The target was the ribosomal protein bS18-alanine N-acetyltransferase from Pseudomonadota, an enzyme that acetylates the N-terminus of bS18. Its binding site spanned helices, strands and loops, mixing charged and hydrophobic side chains.

The target sequence: MDESMSALPTPPANARPARRQARLEVRFEALTLARLDAVLAVEQSAYPNPWTRGNFTDAIASGYQAQVLMAGEHLLGYFVAMMGVDEVHLLNITVAPAFQRQGWARVLLDALTLWARRRGAQWLWLEVRVSNLRAQHVYQAQGFRCVGERKRYYPAAQGGWREDAMIMSLAL

The starting design, a 70-residue minibinder with two helices and a tail: DEAAQREWRRRNKDLQDRIFQLKDDFDRGLEREPGSERLERDYKRRYSELWEQMYALRREHGFDVGRGLA

Here is the predicted structure of the unmutated complex.
């Protein structure tokens, strides 16, 4: 017997109880101005010092690799990265709060890594707040390793001193 | 502010162009002097200097580079 649709929104996958494994269909799209309002809403909800609209429009105008991960019309997350010569610098990677802790960070990082490799990059670089242990563990699970730090790199998150960044790299 | 955004974009574009121009100049130099260690050292030094300027530009405007997952 098919489960009837409840008063809640449509189930996230064409879920039917009879032994089907409903899979959340996802796709990557370019992060364009058309998606920017949704991206900003997620960004503002995810960080105490969010990127501004100008930061995103500057990234787009500068030709950075910027992608959103979508499930239907739901924005699950996004990343913004720039090419250097033989390397890629991850500038922003975000999973929407409602979808965090469900493995989407790995999906974003896998897509970025594949893209970087196909472009011939030898290294993927990022910075992360030294206090952000969860993100550090996610990156370590992806093969990133700590290679240094930048003192007082980040704005204060909680009304205090600027915070150090851990520099991490991944050999591609 | 619109003026600050245009200035940031200009500075960022300039650094970006200089990074890739530096690579092009290095490649052309190596065509004339294959295996030149002097060219390679000069390239690596200038590349690092341009990237440090790029990081300073992002820090100056409050960009959380490598922002990570909350």
């Amino acid at each position: 017997m098919d489960e009837s649709m409840s008063a809640l929104p449509t189930p996230p996958a064409n879920a039917r109880p009879a032994r089907r494994q409903a899979r959340l269909e996802v796709r990557f799209e370019a992060l364009t101005l058309a998606r920017l309002d949704a991206v900003l809403a997620v960004e503002q909800s995810a960080y105490p010092n969010p990127w501004t609209r100008g930061n995103f429009t500057d990234a787009i105008a500068s030709g950075y690799q910027a992608q959103v991960l979508m499930a239907g019309e739901h924005l699950l997350g996004y990343f913004v990265a720039m090419m250097g010569v033989d390397e890629v610098h991850l500038l922003n990677i975000t999973v929407a709060p409602a979808f965090q802790r469900q493995g989407w960070a790995r999906v974003l990082l896998d897509a970025l890594t594949l893209w970087a490799r196909r472009r011939g990059a030898q290294w993927l670089w990022l910075e992360v707040r030294v206090s952000n242990l969860r993100a550090q563990h996610v990156y370590q699970a992806q093969g990133f390793r700590c290679v240094g730090e930048r003192k007082r790199y980040y704005p204060a998150a909680q009304g205090g001193w600027r915070e150090d960044a851990m520099i991490m790299s991944l050999a591609l | 502010d619109e003026a600050a955004q245009r200035e940031w974009r200009r500075r960022n574009k300039d650094l970006q162009d200089r990074i890739f121009q530096l690579k092009d100049d290095f490649d052309r130099g190596l065509e004339r002097e294959p295996g030149s260690e002097r060219l390679e050292r000069d390239y690596k030094r200038r590349y690092s200097e341009l990237w440090e300027q790029m990081y300073a530009l992002r820090r100056e405007h409050g960009f959380d580079v490598g922002r990570g997952l909350a």

Every structure and outcome here was predicted by a model, and none was checked in the laboratory. Each candidate was built on the best design so far, called the template, and compared with it. Changes always refer to the binder.

The first candidate combined Q5Y and D64I. In the first helix, Q5 had touched target T57 and D58; in the tail, D64 had formed a salt bridge with target R129. The calculation strongly disfavored the pair. No reliable pose emerged, so lost polar contacts were only a possible explanation.

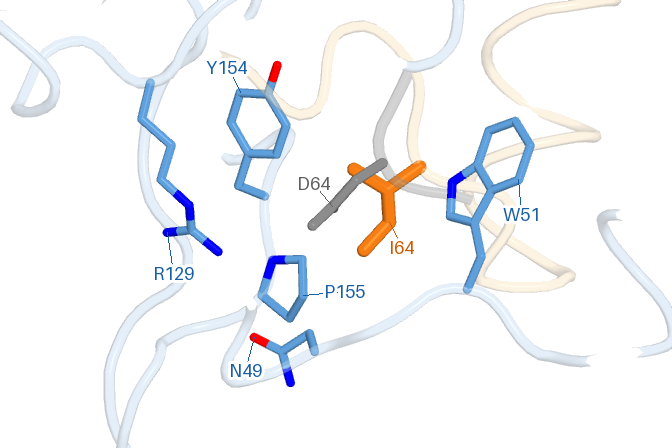
D64I near target R129 and Y154, with the old side chain gray, the new one orange and target residues blue. Throughout, dashed lines are the polar contacts of just the one model drawn; a bond that most other predictions lack is treated as absent in the text.

I19G and Y43E changed a residue in each helix, both of which had only grazed target V85. This candidate was disfavored. G19 stayed marginal, E43 made no lasting contact, and binder N12 lost its hydrogen bond to target S62. These contacts explained little, though glycine may have destabilized the helix.

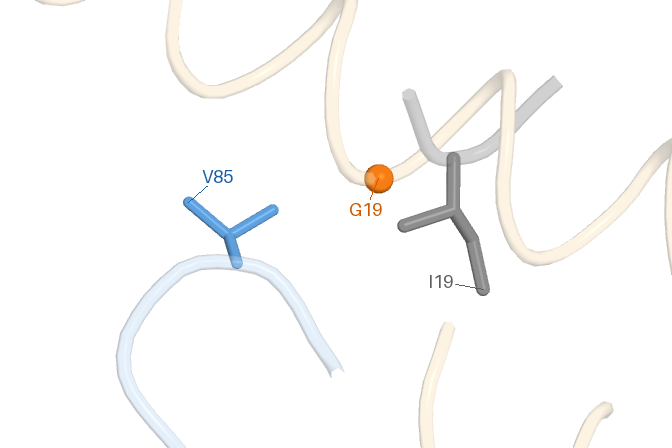
I19G beside target V85.

Next came W51E and L69M. W51, in the second helix, had rested against target M82 and H89, and the tail's L69 against a largely hydrophobic pocket including target I93, A105 and V138. The calculation disfavored the combination. M69 still filled that pocket, but binder E51 lost the ring's packing and approached target E87, plausibly causing repulsion.

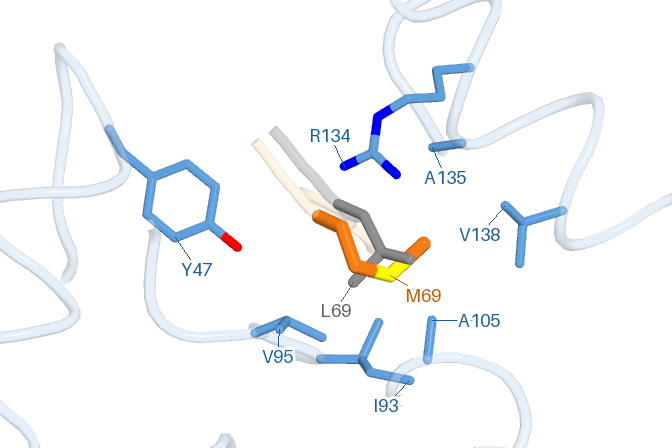
L69M among target I93, A105, A135 and V138.

R67Q replaced a tail arginine that had formed a salt bridge with target E43 and lain along target Y47, P50 and W51. It was favored by the calculation and became the template. Glutamine hydrogen-bonded to target E43, and its backbone paired with target L91 and I93. The shorter side chain perhaps seated the tail better in this setting.

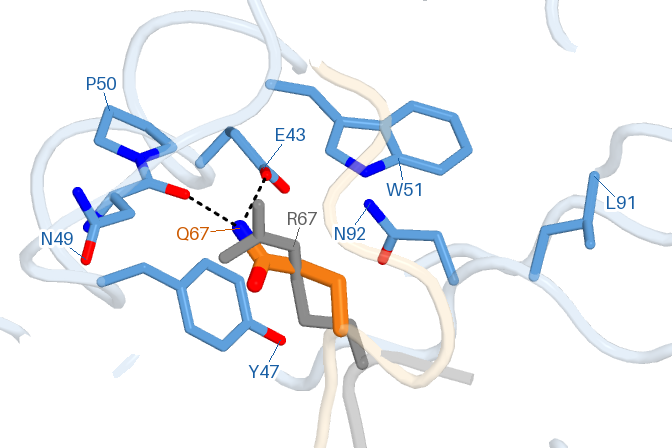
R67Q among target E43, Y47, W51 and N92.

W51K and Q67L then altered the tryptophan, now also hydrogen-bonded to target E87, and that new glutamine. The calculation disfavored them. Lysine only brushed the target, and leucine touched just target I93 in a shifted pose. Losing either the aromatic packing or the glutamine's hydrogen bonds could have been responsible.

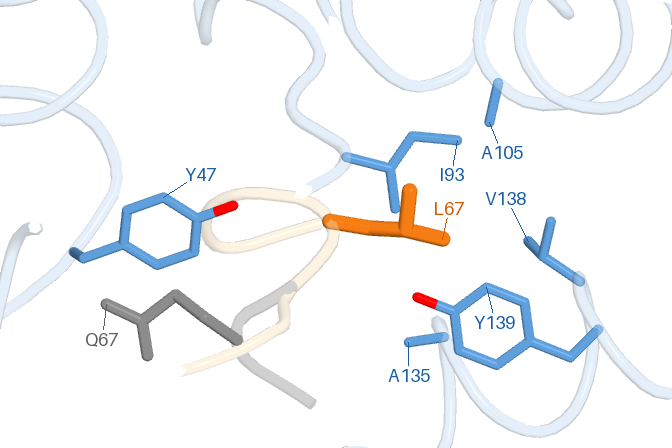
Q67L near target Y47 and I93, with the old binder laid onto the new pose.

Q16E came with V65A. Q16 had touched target M82, while V65 had met target Y153 and Y154. The calculation was indifferent, and the template stayed. E16 kept its contact and A65 made only glancing ones, suggesting that valine's bulk was dispensable here.

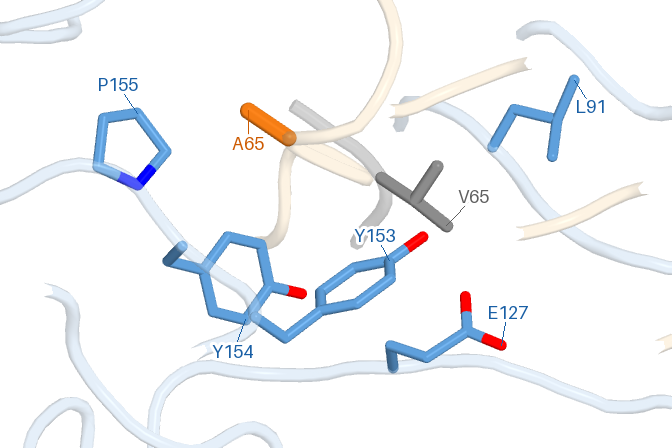
V65A near target L91, Y153 and Y154.

I19V and Y47F followed. I19 had skimmed target V85, whereas binder Y47, in the second helix, had hydrogen-bonded to target E87 and the V85 backbone. The pair was heavily disfavored, with no dependable pose. Phenylalanine lacks the hydroxyl for those bonds, a likely cause, though I19V could not be excluded.

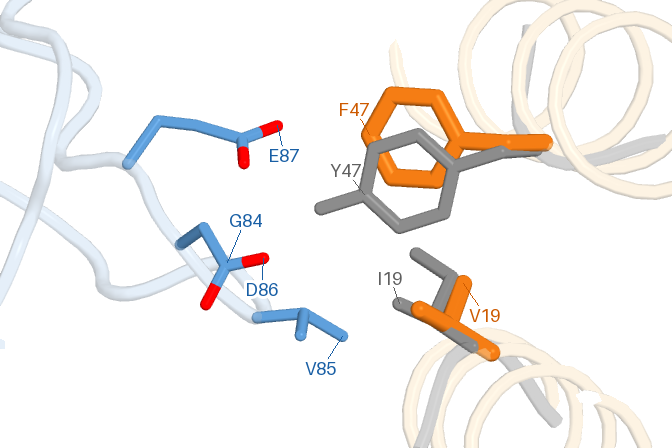
Y47F and I19V near target V85 and E87, with the variant laid onto the earlier pose.

W51Y, on its own, replaced the ring spanning target M82, G84 and H89. The calculation disfavored it. Tyrosine hydrogen-bonded to target H89 but let go of M82, G84 and E87, while binder Y55 lost its own bond to that histidine. Tryptophan's broad surface apparently mattered more than aromatic character alone.

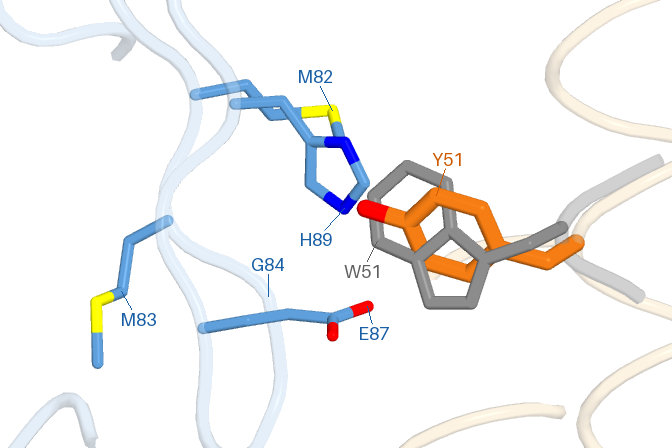
W51Y beside target M82, G84 and H89.

Y47A and G66R changed the tyrosine bonded to target V85 and E87, and a tail glycine whose backbone had paired with target L91. This candidate was disfavored. Alanine had no stable contact, and R66 took over much of binder Q67's site, displacing it from target E43. Either disturbance might have been costly.

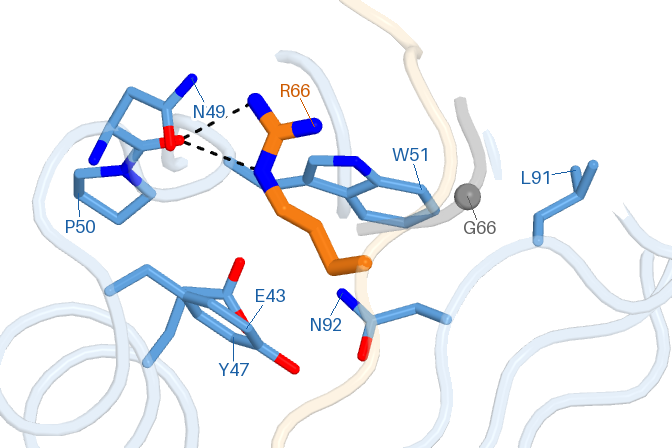
G66R near target Y47, W51 and N92, with the old binder laid onto the new pose.

L69N put a polar side chain in place of the leucine nestled among target I93, A105, A135, V138 and Y139. It was neither favored nor disfavored, and was not kept. Asparagine hydrogen-bonded to target Q100 and the V95 backbone, which seemingly offset the lost hydrophobic packing.

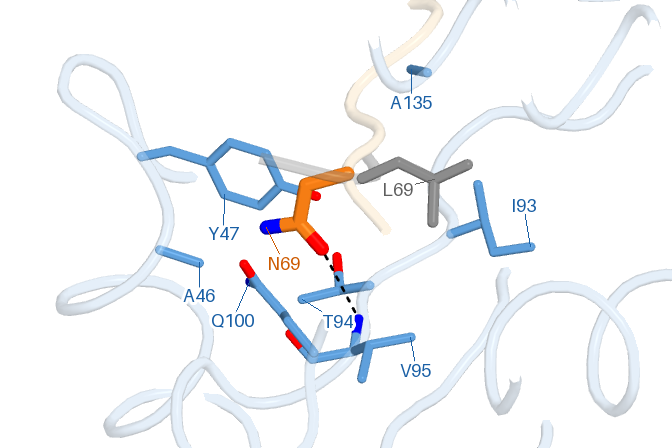
L69N near target I93, V95 and Q100.

Q5H was paired with R58L. Q5 had hydrogen-bonded to target G54, T57 and D58, and R58, in the second helix, had leaned on target L91. The calculation strongly favored this candidate, making it the template. Histidine lay against target G54 and bonded to D58, while leucine touched target Y64 and L91. Leucine probably suited that hydrophobic patch better than a charge, but neither change was tried alone.

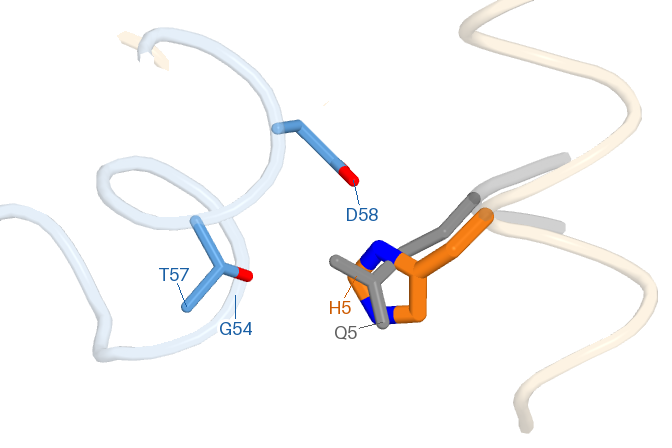
Q5H beside target G54, T57 and D58.

E37R and H61F both fell in the second helix. E37 had no persistent partner, and H61 had hydrogen-bonded to target N55 and D58. The calculation showed no preference, so neither was retained. R37 stayed clear of the target, and F61 kept only the backbone bond to target N55, implying that the other bond was expendable.

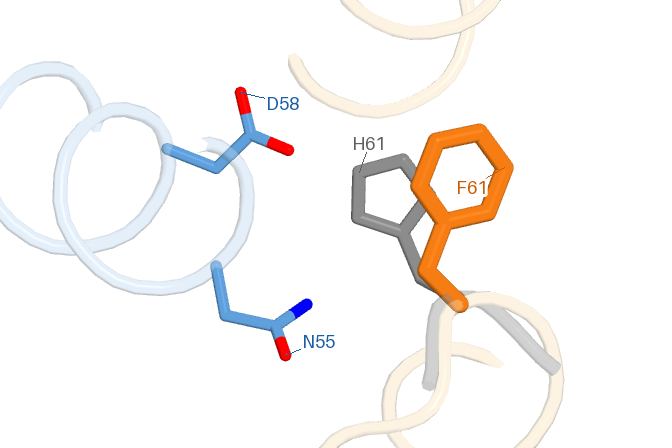
H61F beside target N55 and D58.

W8Y swapped a first-helix ring that had rested on target D58. The result was level with the template, which remained. Tyrosine kept that contact and added a hydrogen bond to target Y64, so either ring appeared adequate.

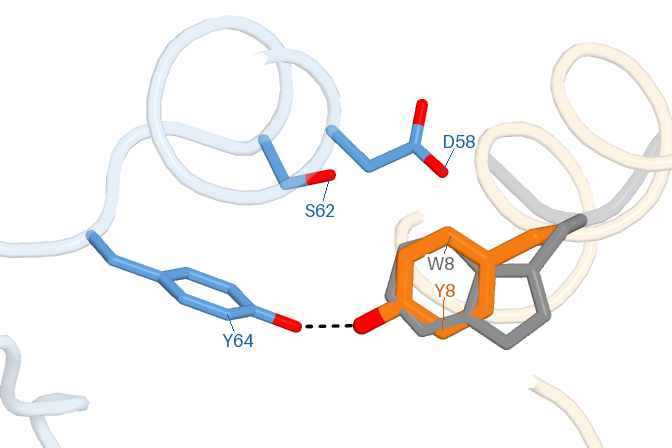
W8Y near target D58, S62 and Y64.

Q67R and A70R changed the glutamine bonded to target E43 and the terminal alanine lying against target Y47. The calculation leaned neither way, and the template stood. R67 regained its salt bridge but lost backbone pairing with target I93, while R70 left target Y47. Glutamine's earlier advantage may therefore have depended on its surroundings, or been offset by A70R.

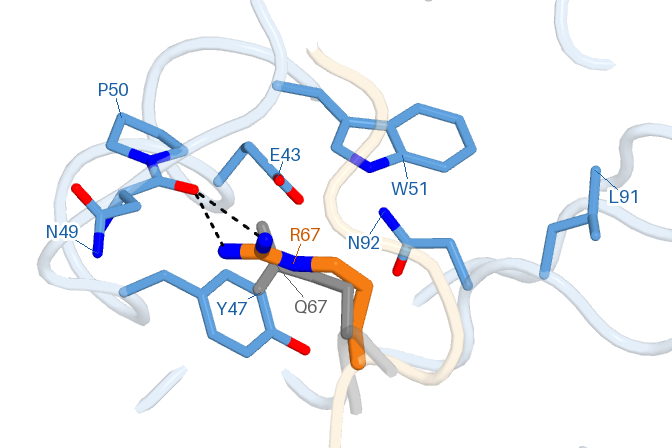
Q67R among target E43, Y47 and W51.

K23I and Y47R replaced a first-helix lysine touching target V85 and the tyrosine bonded to target V85 and E87. They were disfavored by the calculation. Isoleucine kept its contact, and arginine formed salt bridges with target D86 and E87 but left V85. Charge pairing seemed a poor substitute for tyrosine's fit, although K23I may have contributed.

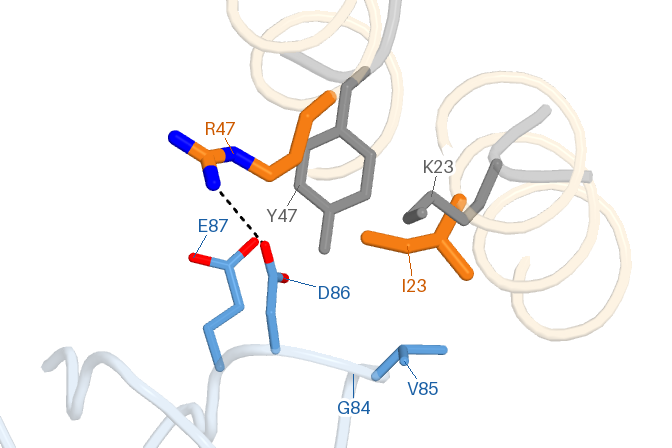
Y47R and K23I near target V85, D86 and E87.

E52D and L58A shortened two side chains in the second helix. E52 had formed a salt bridge with target R150, and L58 had touched target Y64 and L91. The calculation disfavored the result. Neither replacement held a contact, presumably for lack of reach.

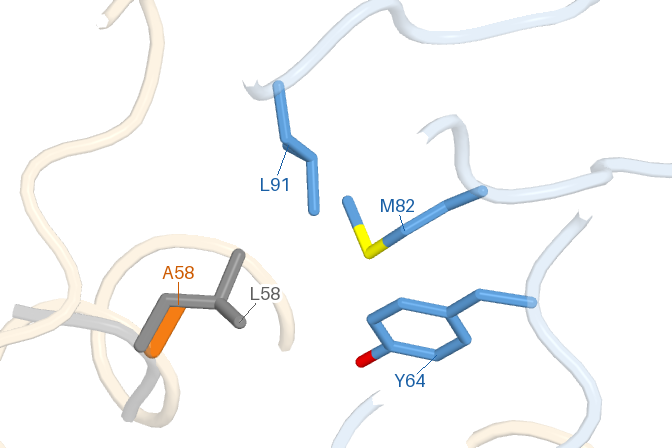
L58A near target Y64, M82 and L91.

R59Q replaced a second-helix arginine that had paired with target E127 while sitting near the positive target R150. The outcome was essentially unchanged, and the template was retained. Glutamine lay against target Y153 and bonded to its backbone; lost attraction and relieved repulsion may have balanced.

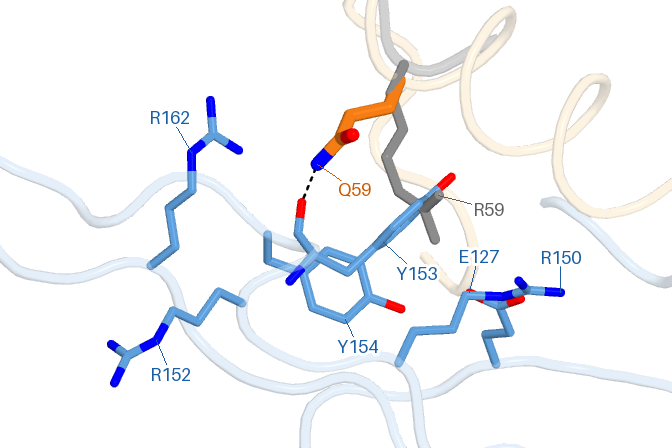
R59Q near target E127, R150 and Y153.

R59Y and F63Y changed that same arginine and a tail phenylalanine resting on target W51 and N55. The calculation favored the pair, and both were kept. Y59 lay along target R162 and hydrogen-bonded to it, while Y63 preserved the ring's packing and added bonds to the backbone of target N55 and A59. Both plausibly gained from combining a ring with a hydroxyl, though their shares were unresolved.

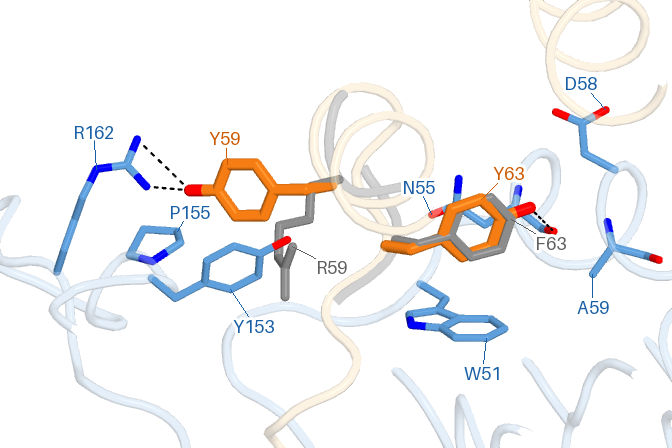
F63Y and R59Y near target W51, N55, A59 and R162.

That candidate was the best overall. Carrying Q5H, R58L, R59Y, F63Y and R67Q, it had a confidently predicted interface and was strongly favored over the start.

Its sequence: DEAAHREWRRRNKDLQDRIFQLKDDFDRGLEREPGSERLERDYKRRYSELWEQMYALLYEHGYDVGQGLA

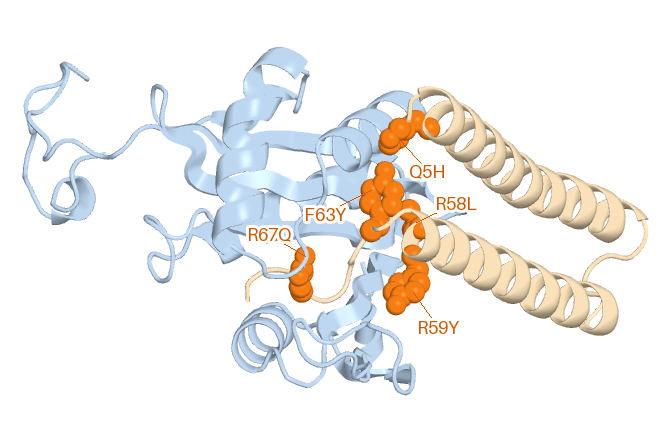
The final complex, with the target pale blue, the binder pale orange and changed side chains as orange spheres.

The predictions favored a second helix anchored by W51 across target M82, G84 and H89, and by Y47 at target V85 and E87. Every candidate replacing either was disfavored, though only W51Y was isolated. They also favored H5 near target D58 together with L58 against target L91, and tyrosines at binder positions 59 and 63, facing target R162 and N55.

In the tail, the predictions favored a polar side chain at position 67, glutamine or in one setting arginine, although the final model no longer showed its bond to target E43. They accepted leucine or asparagine at position 69, and alternatives at binder positions 8, 16, 37, 61 and 65. On the evidence of paired changes, they argued against charge at binder positions 47 and 51, glycine within the first helix, bulk at position 66, shortening positions 52 and 58 together, and combining a large ring at position 5 with loss of the acidic D64.